# Designing a minibinder against CmtR

A lone tyrosine stands on a strand of the target, in a site that also offers arginines and a helix rich in small side chains. The target is CmtR, an HTH-type transcriptional regulator from Dermatophilus congolensis, and the binder is a helical protein of 89 residues. All structures and outcomes here are computed, not measured.

Target sequence: MTSAPTASASPSTSHSEADTTAVLIFRSFADRTRLTIIRRLLLGEQRVVELVNHLGLAQSTVSAHIACMRQSCLLHIRHEGRSTYYSLAAPELTRSLLHAAESLIDSLGAITDPRAAEADA

Starting binder: GAIDEERFERVMEDYLRALAEVLKPPEELGISEEEFEEIVRDLFFEFLEDFEMQTGQEVPESLEDALFAEFLRQYRERAEEAARRRRAQ

Computed backbone of the complex, before any changes:
């Protein structure tokens, strides 16, 4: 209860405002299709047609999710003629976030299975 | 030289419907109208590429400006409708 350091992380933002921003970030990641696309983009720059060929998804689906991530500033864009190449704006931070999520999933799975606990009740 | 207009409209409607389910209006993210139109223009060219691959038809360059204007208009309408639905919750 004592000795908590002064909240010295640079933001003077209330926890409510930081939570709002975090929600927007997590929403950008919170889609099974977008996670799949992100994992491909960790391998390098891609056009939508290349993502479609590798993932077997409809192009409208891939383009919509790319646009969502682009609108949220998660992507860098490079144009070559009419072609647009997409890459992650912060690939190492994105990789770290995904690894942290995987670690959390492993930790929670090792502790308890909510459905098994409910069945015992 | 003309493209199959009925098929073009059908493919475009499906494409825009998918976009509108995911893509938020620019004011929710604080981007300029100029940035928004750049995003939509890139989406438009991706749509054209998809249409040309699906159909084997080539969209003439002379039609691109008019088709982009229509694509942008329809996208804005669908995005605004989706935003209204979210606020009416």
């Amino acid at each position: 209860m004592t000795s908590a350091p002064t909240a010295s992380a640079s933001p003077s933002t209330s926890h409510s405002e930081a939570d709002t921003t975090a929600v927007l970030i997590f929403r950008s990641f919170a889609d099974r299709t977008r996670l799949t696309i992100i994992r491909r983009l960790l391998l390098g720059e891609q056009r939508v047609v290349e993502l479609v060929n590798h993932l077997g998804l409809a192009q409208s689906t891939v383009s919509a999710h790319i646009a969502c991530m682009r609108q949220s500033c998660l992507l860098h864009i490079r144009h070559e003629g009419r072609s647009t190449y997409y890459s992650l704006a912060a690939p190492e931070l994105t990789r770290s976030l995904l690894h942290a999520a995987e670690s959390l999933i492993d930790s929670l799975g090792a502790i308890t299975d909510p459905r098994a606990a409910e069945a015992d009740a | 030289g003309a493209i199959d207009e009925e098929r073009f409209e059908r493919v475009m409607e499906d494409y825009l419907r998918a976009l509108a389910e995911v893509l938020k209006p620019p004011e929710e993210l604080g981007i300029s109208e100029e940035e928004f139109e750049e995003i939509v223009r890139d989406l438009f060219f991706e749509f054209l590429e998809d249409f040309e691959m699906q159909t084997g038809q080539e969209v003439p360059e002379s039609l691109e400006d008019a088709l982009f204007a229509e694509f942008l208009r329809q996208y804005r309408e669908r995005a605004e409708e989706a935003a209204r639905r979210r606020r009416a919750q």

Every change is made in the binder, and the target's residues are identified as such. Each trial builds on the running best, initially the starting design, and is compared with it.

## Trial 1

The binder takes glycine in place of Pro25, phenylalanine in place of Leu29, proline in place of Glu46 and lysine in place of Asp50. Predicted binding is far weaker, with no reliable pose.

Glu46, in the binder's second helix, normally packs against target Val48 and Tyr86 and hydrogen-bonds to target Ser63 and Tyr86. Proline cannot make those side-chain bonds and tends to break helices. It is a plausible culprit, although Leu29 and Asp50 also had partners, target Gln71 and Gln59 respectively.

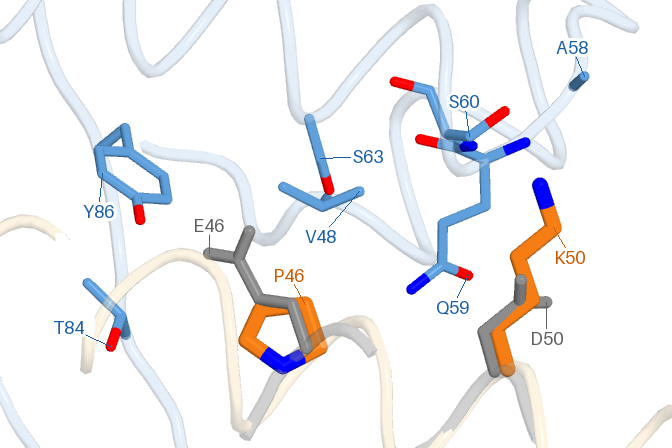
Proline at 46 and lysine at 50 are laid onto the earlier pose near target Val48, Gln59, Ser63 and Tyr86, with old side chains gray, new ones orange and target residues blue. In every panel, a dashed line is a polar contact in that particular model; some don't hold up in repeat predictions, and the text doesn't count them.

## Trial 2

Aspartate goes in place of Ile39, glutamine in place of Asp42 and tryptophan in place of Glu49. The variant scores far below the running best, and its placement is uncertain.

In the starting design, Asp42 forms a salt bridge with target Arg70 and Glu49 another with target Arg47. Neutral replacements cannot supply that charge pairing. A new carboxylate at 39, where isoleucine lay against target Arg70, apparently does not compensate.

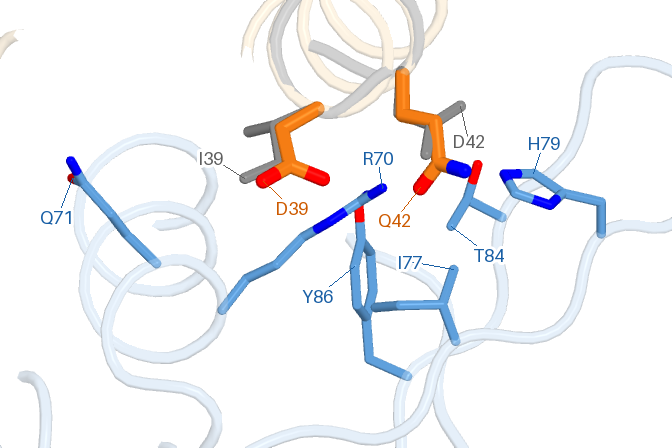
Glutamine at 42 and aspartate at 39 are overlaid on the earlier pose beside target Arg70, His79 and Thr84.

## Trial 3

This trial puts arginine in place of Lys24, tyrosine in place of Asp42, glycine in place of Glu46 and isoleucine in place of Leu48. The combination is predicted to be severely damaging.

No dependable complex emerges. Both acids, which hydrogen-bonded to target His79 and Tyr86 respectively, are gone, and glycine may loosen the second helix. Arginine at 24 retains a positive charge where lysine sat near target Arg27, while Leu48 had only grazed target Arg82.

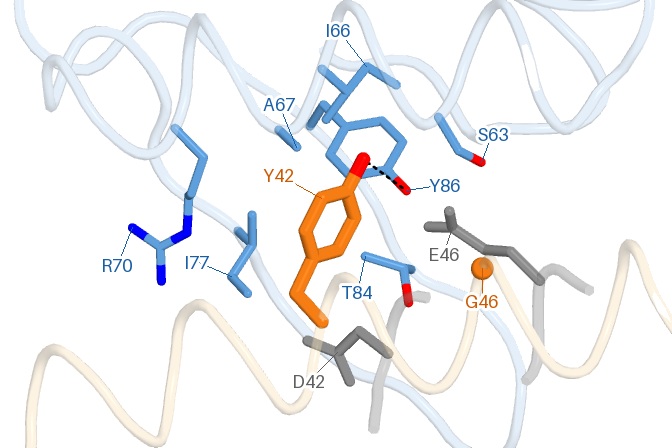
Tyrosine at 42 and glycine at 46 are shown with target Ser63, Arg70, Thr84 and Tyr86.

## Trial 4

With glutamate in place of Asp42 and leucine in place of Glu64, the modelled interaction gets much weaker and has no well-defined pose.

Glutamate keeps the charge but reaches farther, which may spoil the fit among target Arg70, His79 and Thr84. Leucine, in the third helix, cannot preserve the salt bridge from Glu64 to target Arg82. The two effects cannot be separated here.

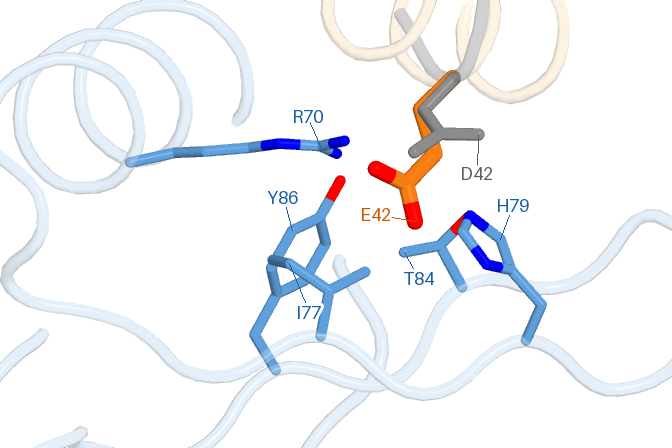
Glutamate at 42 is superimposed on the earlier pose among target Arg70, His79 and Thr84.

## Trial 5

The changes are threonine in place of Val22, asparagine in place of Pro25, tryptophan in place of Phe45 and threonine in place of Glu46. By the score, this design is greatly inferior.

It cannot be positioned with confidence. Threonine makes position 22 more polar where valine lay against target Ala64 and Cys68. At 46, threonine is probably too short to reach the old hydrogen-bond partners, while tryptophan adds bulk where Phe45 met target Arg82.

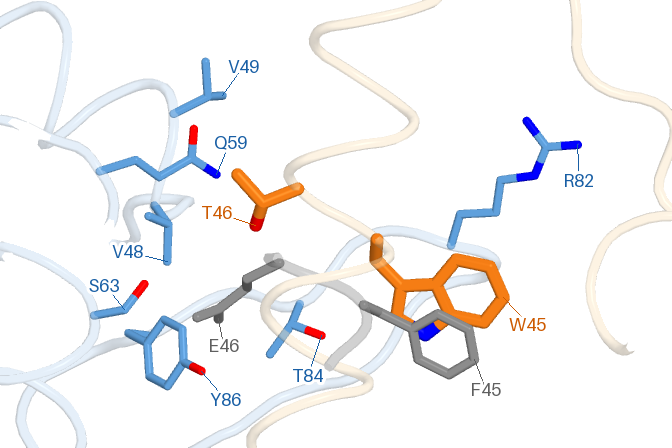
Threonine at 46 and tryptophan at 45 appear with target Val48, Arg82 and Tyr86.

## Trial 6

The second helix receives serine in place of Ile39, alanine in place of Asp42, isoleucine in place of Leu43 and glutamine in place of Glu46. Predicted binding is much weaker, and the pose is unreliable.

Serine and alanine strip away the nonpolar surface and the charge that faced target Arg70. Glutamine preserves the length of Glu46 but not its charge, and isoleucine reshapes the side chain resting on target Ser63 and Ala67. Any of these could contribute.

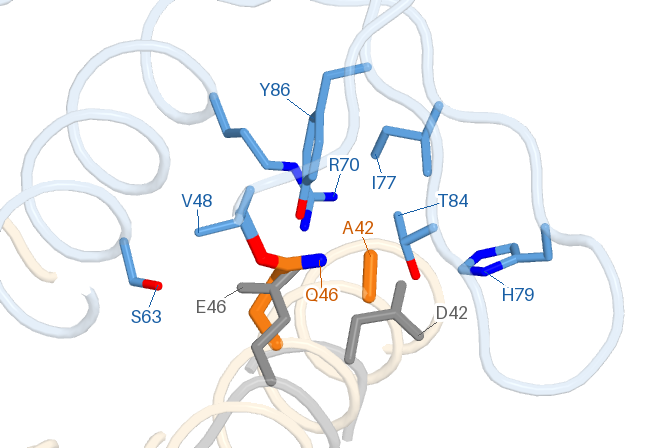
Glutamine at 46 and alanine at 42 are drawn with target Ser63, Arg70, His79 and Tyr86.

## Trial 7

Here the binder has valine in place of Ile39, arginine in place of Phe45 and alanine in place of Glu49. It scores far below the running best, without a trustworthy pose.

Valine offers less surface to target Arg70. Arginine puts a positive charge where phenylalanine packed against target Arg82, and alanine removes the acid paired with target Arg47. Poorer charge complementarity is a reasonable inference, even with Asp42 and Glu46 retained.

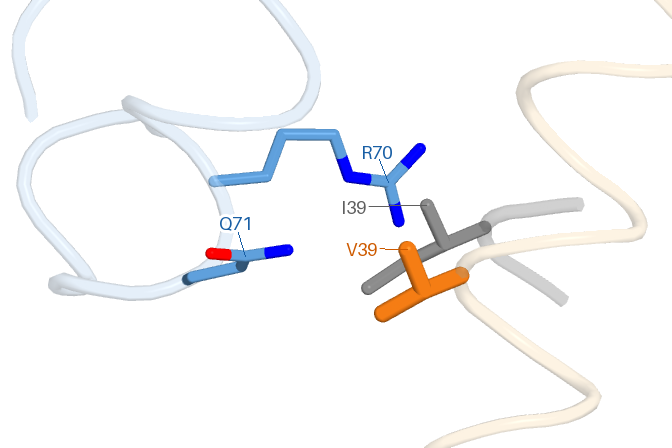
Valine at 39 is shown beside target Arg70 and Gln71.

## Trial 8

Leucine goes in place of Ile39, and alanine in place of Leu29, Glu46 and Glu49. These changes are predicted to be highly damaging.

The model finds no convincing arrangement. Alanine suits helices, so the likelier problem is the removal of side chains that reached target Gln71, Tyr86 and Arg47. The subtler change at 39 cannot be judged separately.

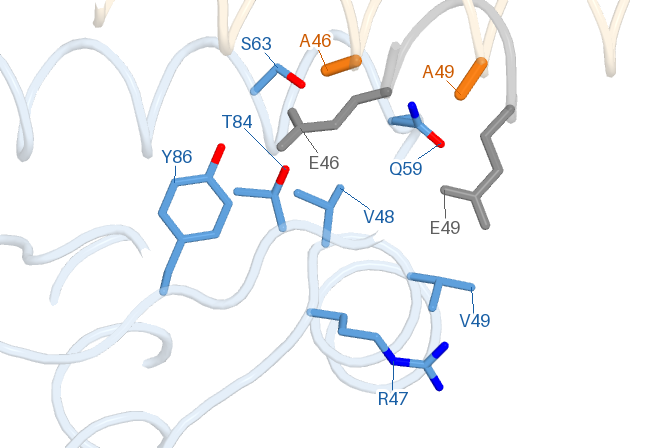
Alanines at 46 and 49 are displayed with target Arg47, Val48, Ser63 and Tyr86.

## Trial 9

This variant carries glutamine in place of Lys24, serine in place of Pro26, methionine in place of Phe45 and isoleucine in place of Asp50. The modelled interaction gets weaker.

Methionine still meets target Arg82, and isoleucine still meets target Gln59. Glutamine removes the like charge near target Arg27, but the backbone hydrogen bond to target Gln71 also disappears, and binder Leu23 leaves target Ala67 and Gln71. A loosened loop may outweigh a new backbone bond between binder Val59 and target Arg82.

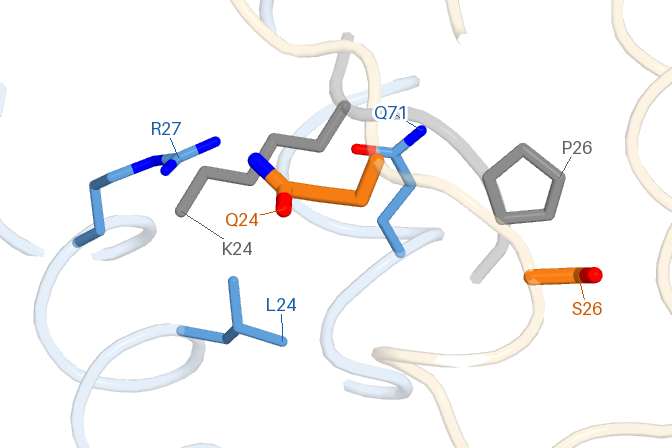
Glutamine at 24 and serine at 26 are shown with target Leu24, Arg27 and Gln71.

## Trial 10

With leucine in place of Tyr15 and arginine in place of Leu29, the design is inferior by the score.

Tyr15, in the first helix, covered target Gln59, Ser60 and Ser63 and hydrogen-bonded to the last. Leucine, shorter and without a hydroxyl, keeps only target Ser60. Binder Glu46 also loses its bonds to target Gln59 and Ser63, suggesting that tyrosine helps organize this polar patch. Arginine at 29 merely brushes the target and may share the blame.

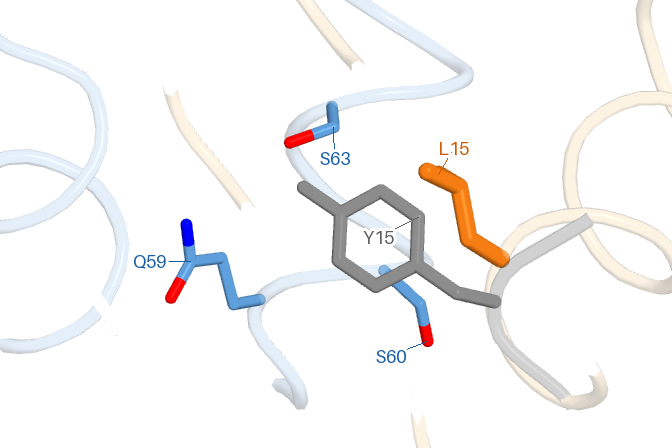
Leucine at 15 is drawn opposite target Gln59, Ser60 and Ser63.

## Trial 11

Tryptophan goes in place of both Val22 and Phe45, with glutamine in place of Leu48. Predicted binding is weaker.

Position 22 keeps target Ala64 and exchanges target Cys68 for His65, while positions 45 and 48 keep their partner, target Arg82. However, binder Leu23 and Leu43 both lose target Ala67. The bulky rings may hinder a close approach to the target's helix.

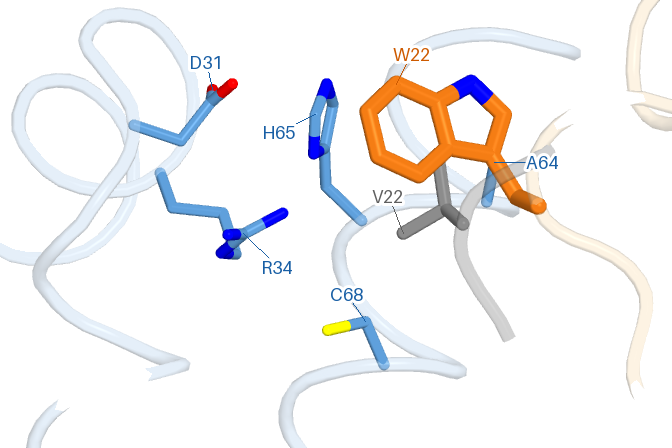
Tryptophan at 22 is shown near target Ala64, His65 and Cys68.

## Trial 12

The binder takes methionine in place of both Val22 and Asp50, and alanine in place of Glu64. The set is predicted to be advantageous and becomes the running best.

Met50 keeps target Gln59 and adds target Val49 and Val52, a nonpolar patch suited to a long, flexible side chain. Isoleucine there had reached only the glutamine. Met22 meets target Ala64 and His65, as tryptophan did, but with less bulk. Ala64 in the binder gives up the salt bridge to target Arg82, so that pairing appears dispensable. The wider packing at 50 is an attractive explanation, though it is not isolated.

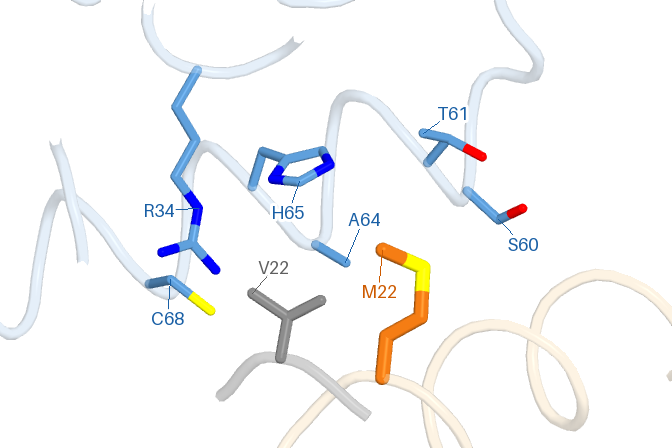
Methionine at 22 appears with target Ala64, His65 and Cys68.

## Trial 13

Threonine goes in place of Asp42 and serine in place of Leu43. The result scores far below the running best.

Threonine hydrogen-bonds to target Arg70, but the salt bridge and the bonds to target His79 and Thr84 are lost. Serine gives up leucine's packing against target Ser63. The binder shifts, and its Tyr15 loses its hydrogen bond to that same serine. Together, positions 42 and 43 seem to hold the helices in register with the target.

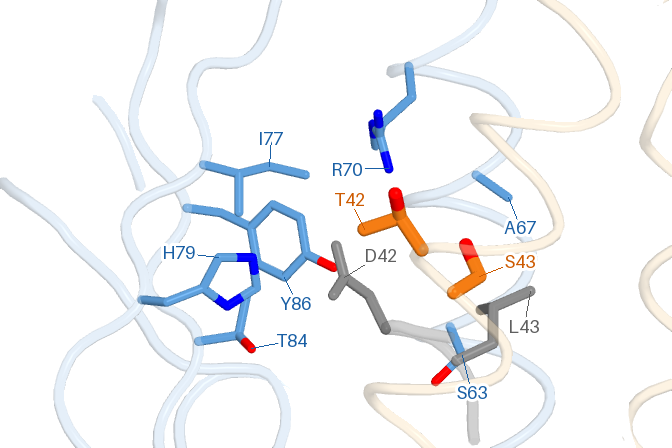
Threonine at 42 and serine at 43 are drawn with target Ser63, Ala67, Arg70 and His79.

## Trial 14

The changes are methionine in place of Leu29, alanine in place of Gly30 and methionine in place of Glu46. The modelled interaction gets far weaker.

Met29 keeps target Gln71, and position 30 makes no lasting contact before or after. Met46 packs against target Val48, Ser63, Ile66 and Tyr86 but makes none of glutamate's hydrogen bonds. Filling this space probably cannot replace polar pairing, although alanine might also strain the loop.

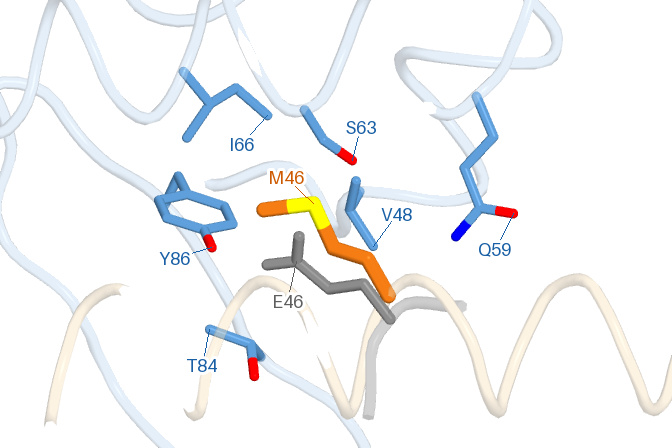
Methionine at 46 is shown among target Val48, Ser63, Ile66 and Tyr86.

## Trial 15

Methionine again goes in place of Leu29, now with aspartate in place of Glu46. Predicted binding is stronger, and both changes pass into the running best.

Asp46 gives up the hydrogen bond to target Ser63 but keeps the one to target Tyr86 and the backbone bond with target Gln59. Binder Ile39 gains target Ala67, and binder Glu49 gains a hydrogen bond to target Ser83, so the shorter acid may let the helix settle better. Met29 still rests on target Gln71. Its presence in both trials points to position 46 or 30 as the problem in trial 14.

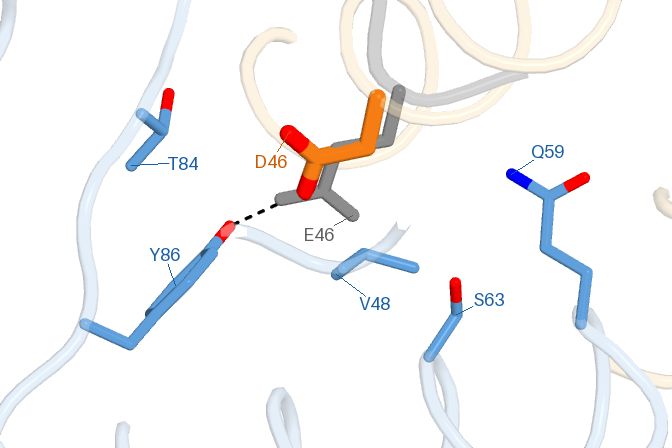
Aspartate at 46 is displayed with target Val48, Gln59, Ser63 and Tyr86.

## Trial 16

This trial puts arginine in place of Glu5, glycine in place of Ala18, phenylalanine in place of Leu23 and glycine in place of Lys24. The design is superior by the score and becomes the running best.

Gly24 removes the like charge near target Arg27, though glutamine did so in trial 9 without an overall gain. Phe23 keeps target Ala67 but not Ala64, and binder Met22 regains target His65, lost in trial 15. Position 18 still only skims target Ser60, and position 5 has no stable contact. The contacts do not clearly explain the gain.

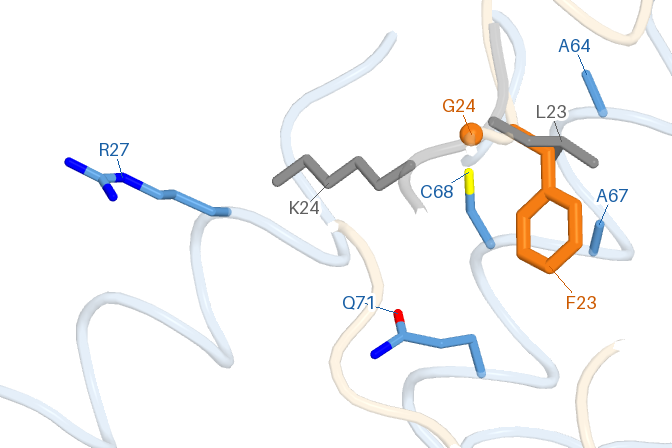
Phenylalanine at 23 and glycine at 24 are shown with target Arg27, Ala64, Ala67 and Gln71.

## The resulting design

The best design overall combines the changes from trials 12, 15 and 16. It scores far above the start, and its interface is predicted with confidence.

Final binder: GAIDRERFERVMEDYLRGLAEMFGPPEEMGISEEEFEEIVRDLFFDFLEMFEMQTGQEVPESLADALFAEFLRQYRERAEEAARRRRAQ

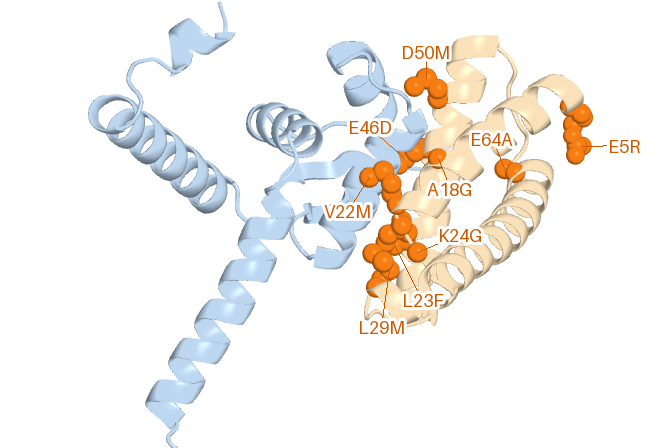
The whole final complex has the target in pale blue, the binder in pale orange and the side chains that differ from the start as orange spheres.

## What the target wants

The predictions favor a second helix that presents acids: Asp42 to target Arg70 and His79, Asp46 to target Tyr86, and Glu49 to target Arg47. Every variant lacking Asp42, or an acid at 46 or 49, scores far lower, although each also carries other changes.

Around these acids, the models favor nonpolar packing: Ile39 on target Ala67 and Arg70, Leu43 on target Ser63, Phe45 on target Arg82, and Met50 on target Val49 and Val52. The first helix and its loop contribute Tyr15, with its hydroxyl bonded to target Ser63, and nonpolar side chains at 19, 22, 23 and 29 along the target's helix from Ser63 to Gln71.

The predictions argue against neutralizing those acids, lengthening Asp42, putting proline in the second helix or shrinking Tyr15 and Leu43. More tentatively, they discourage tryptophan at 22 and 45 and positive charges facing the target's arginines.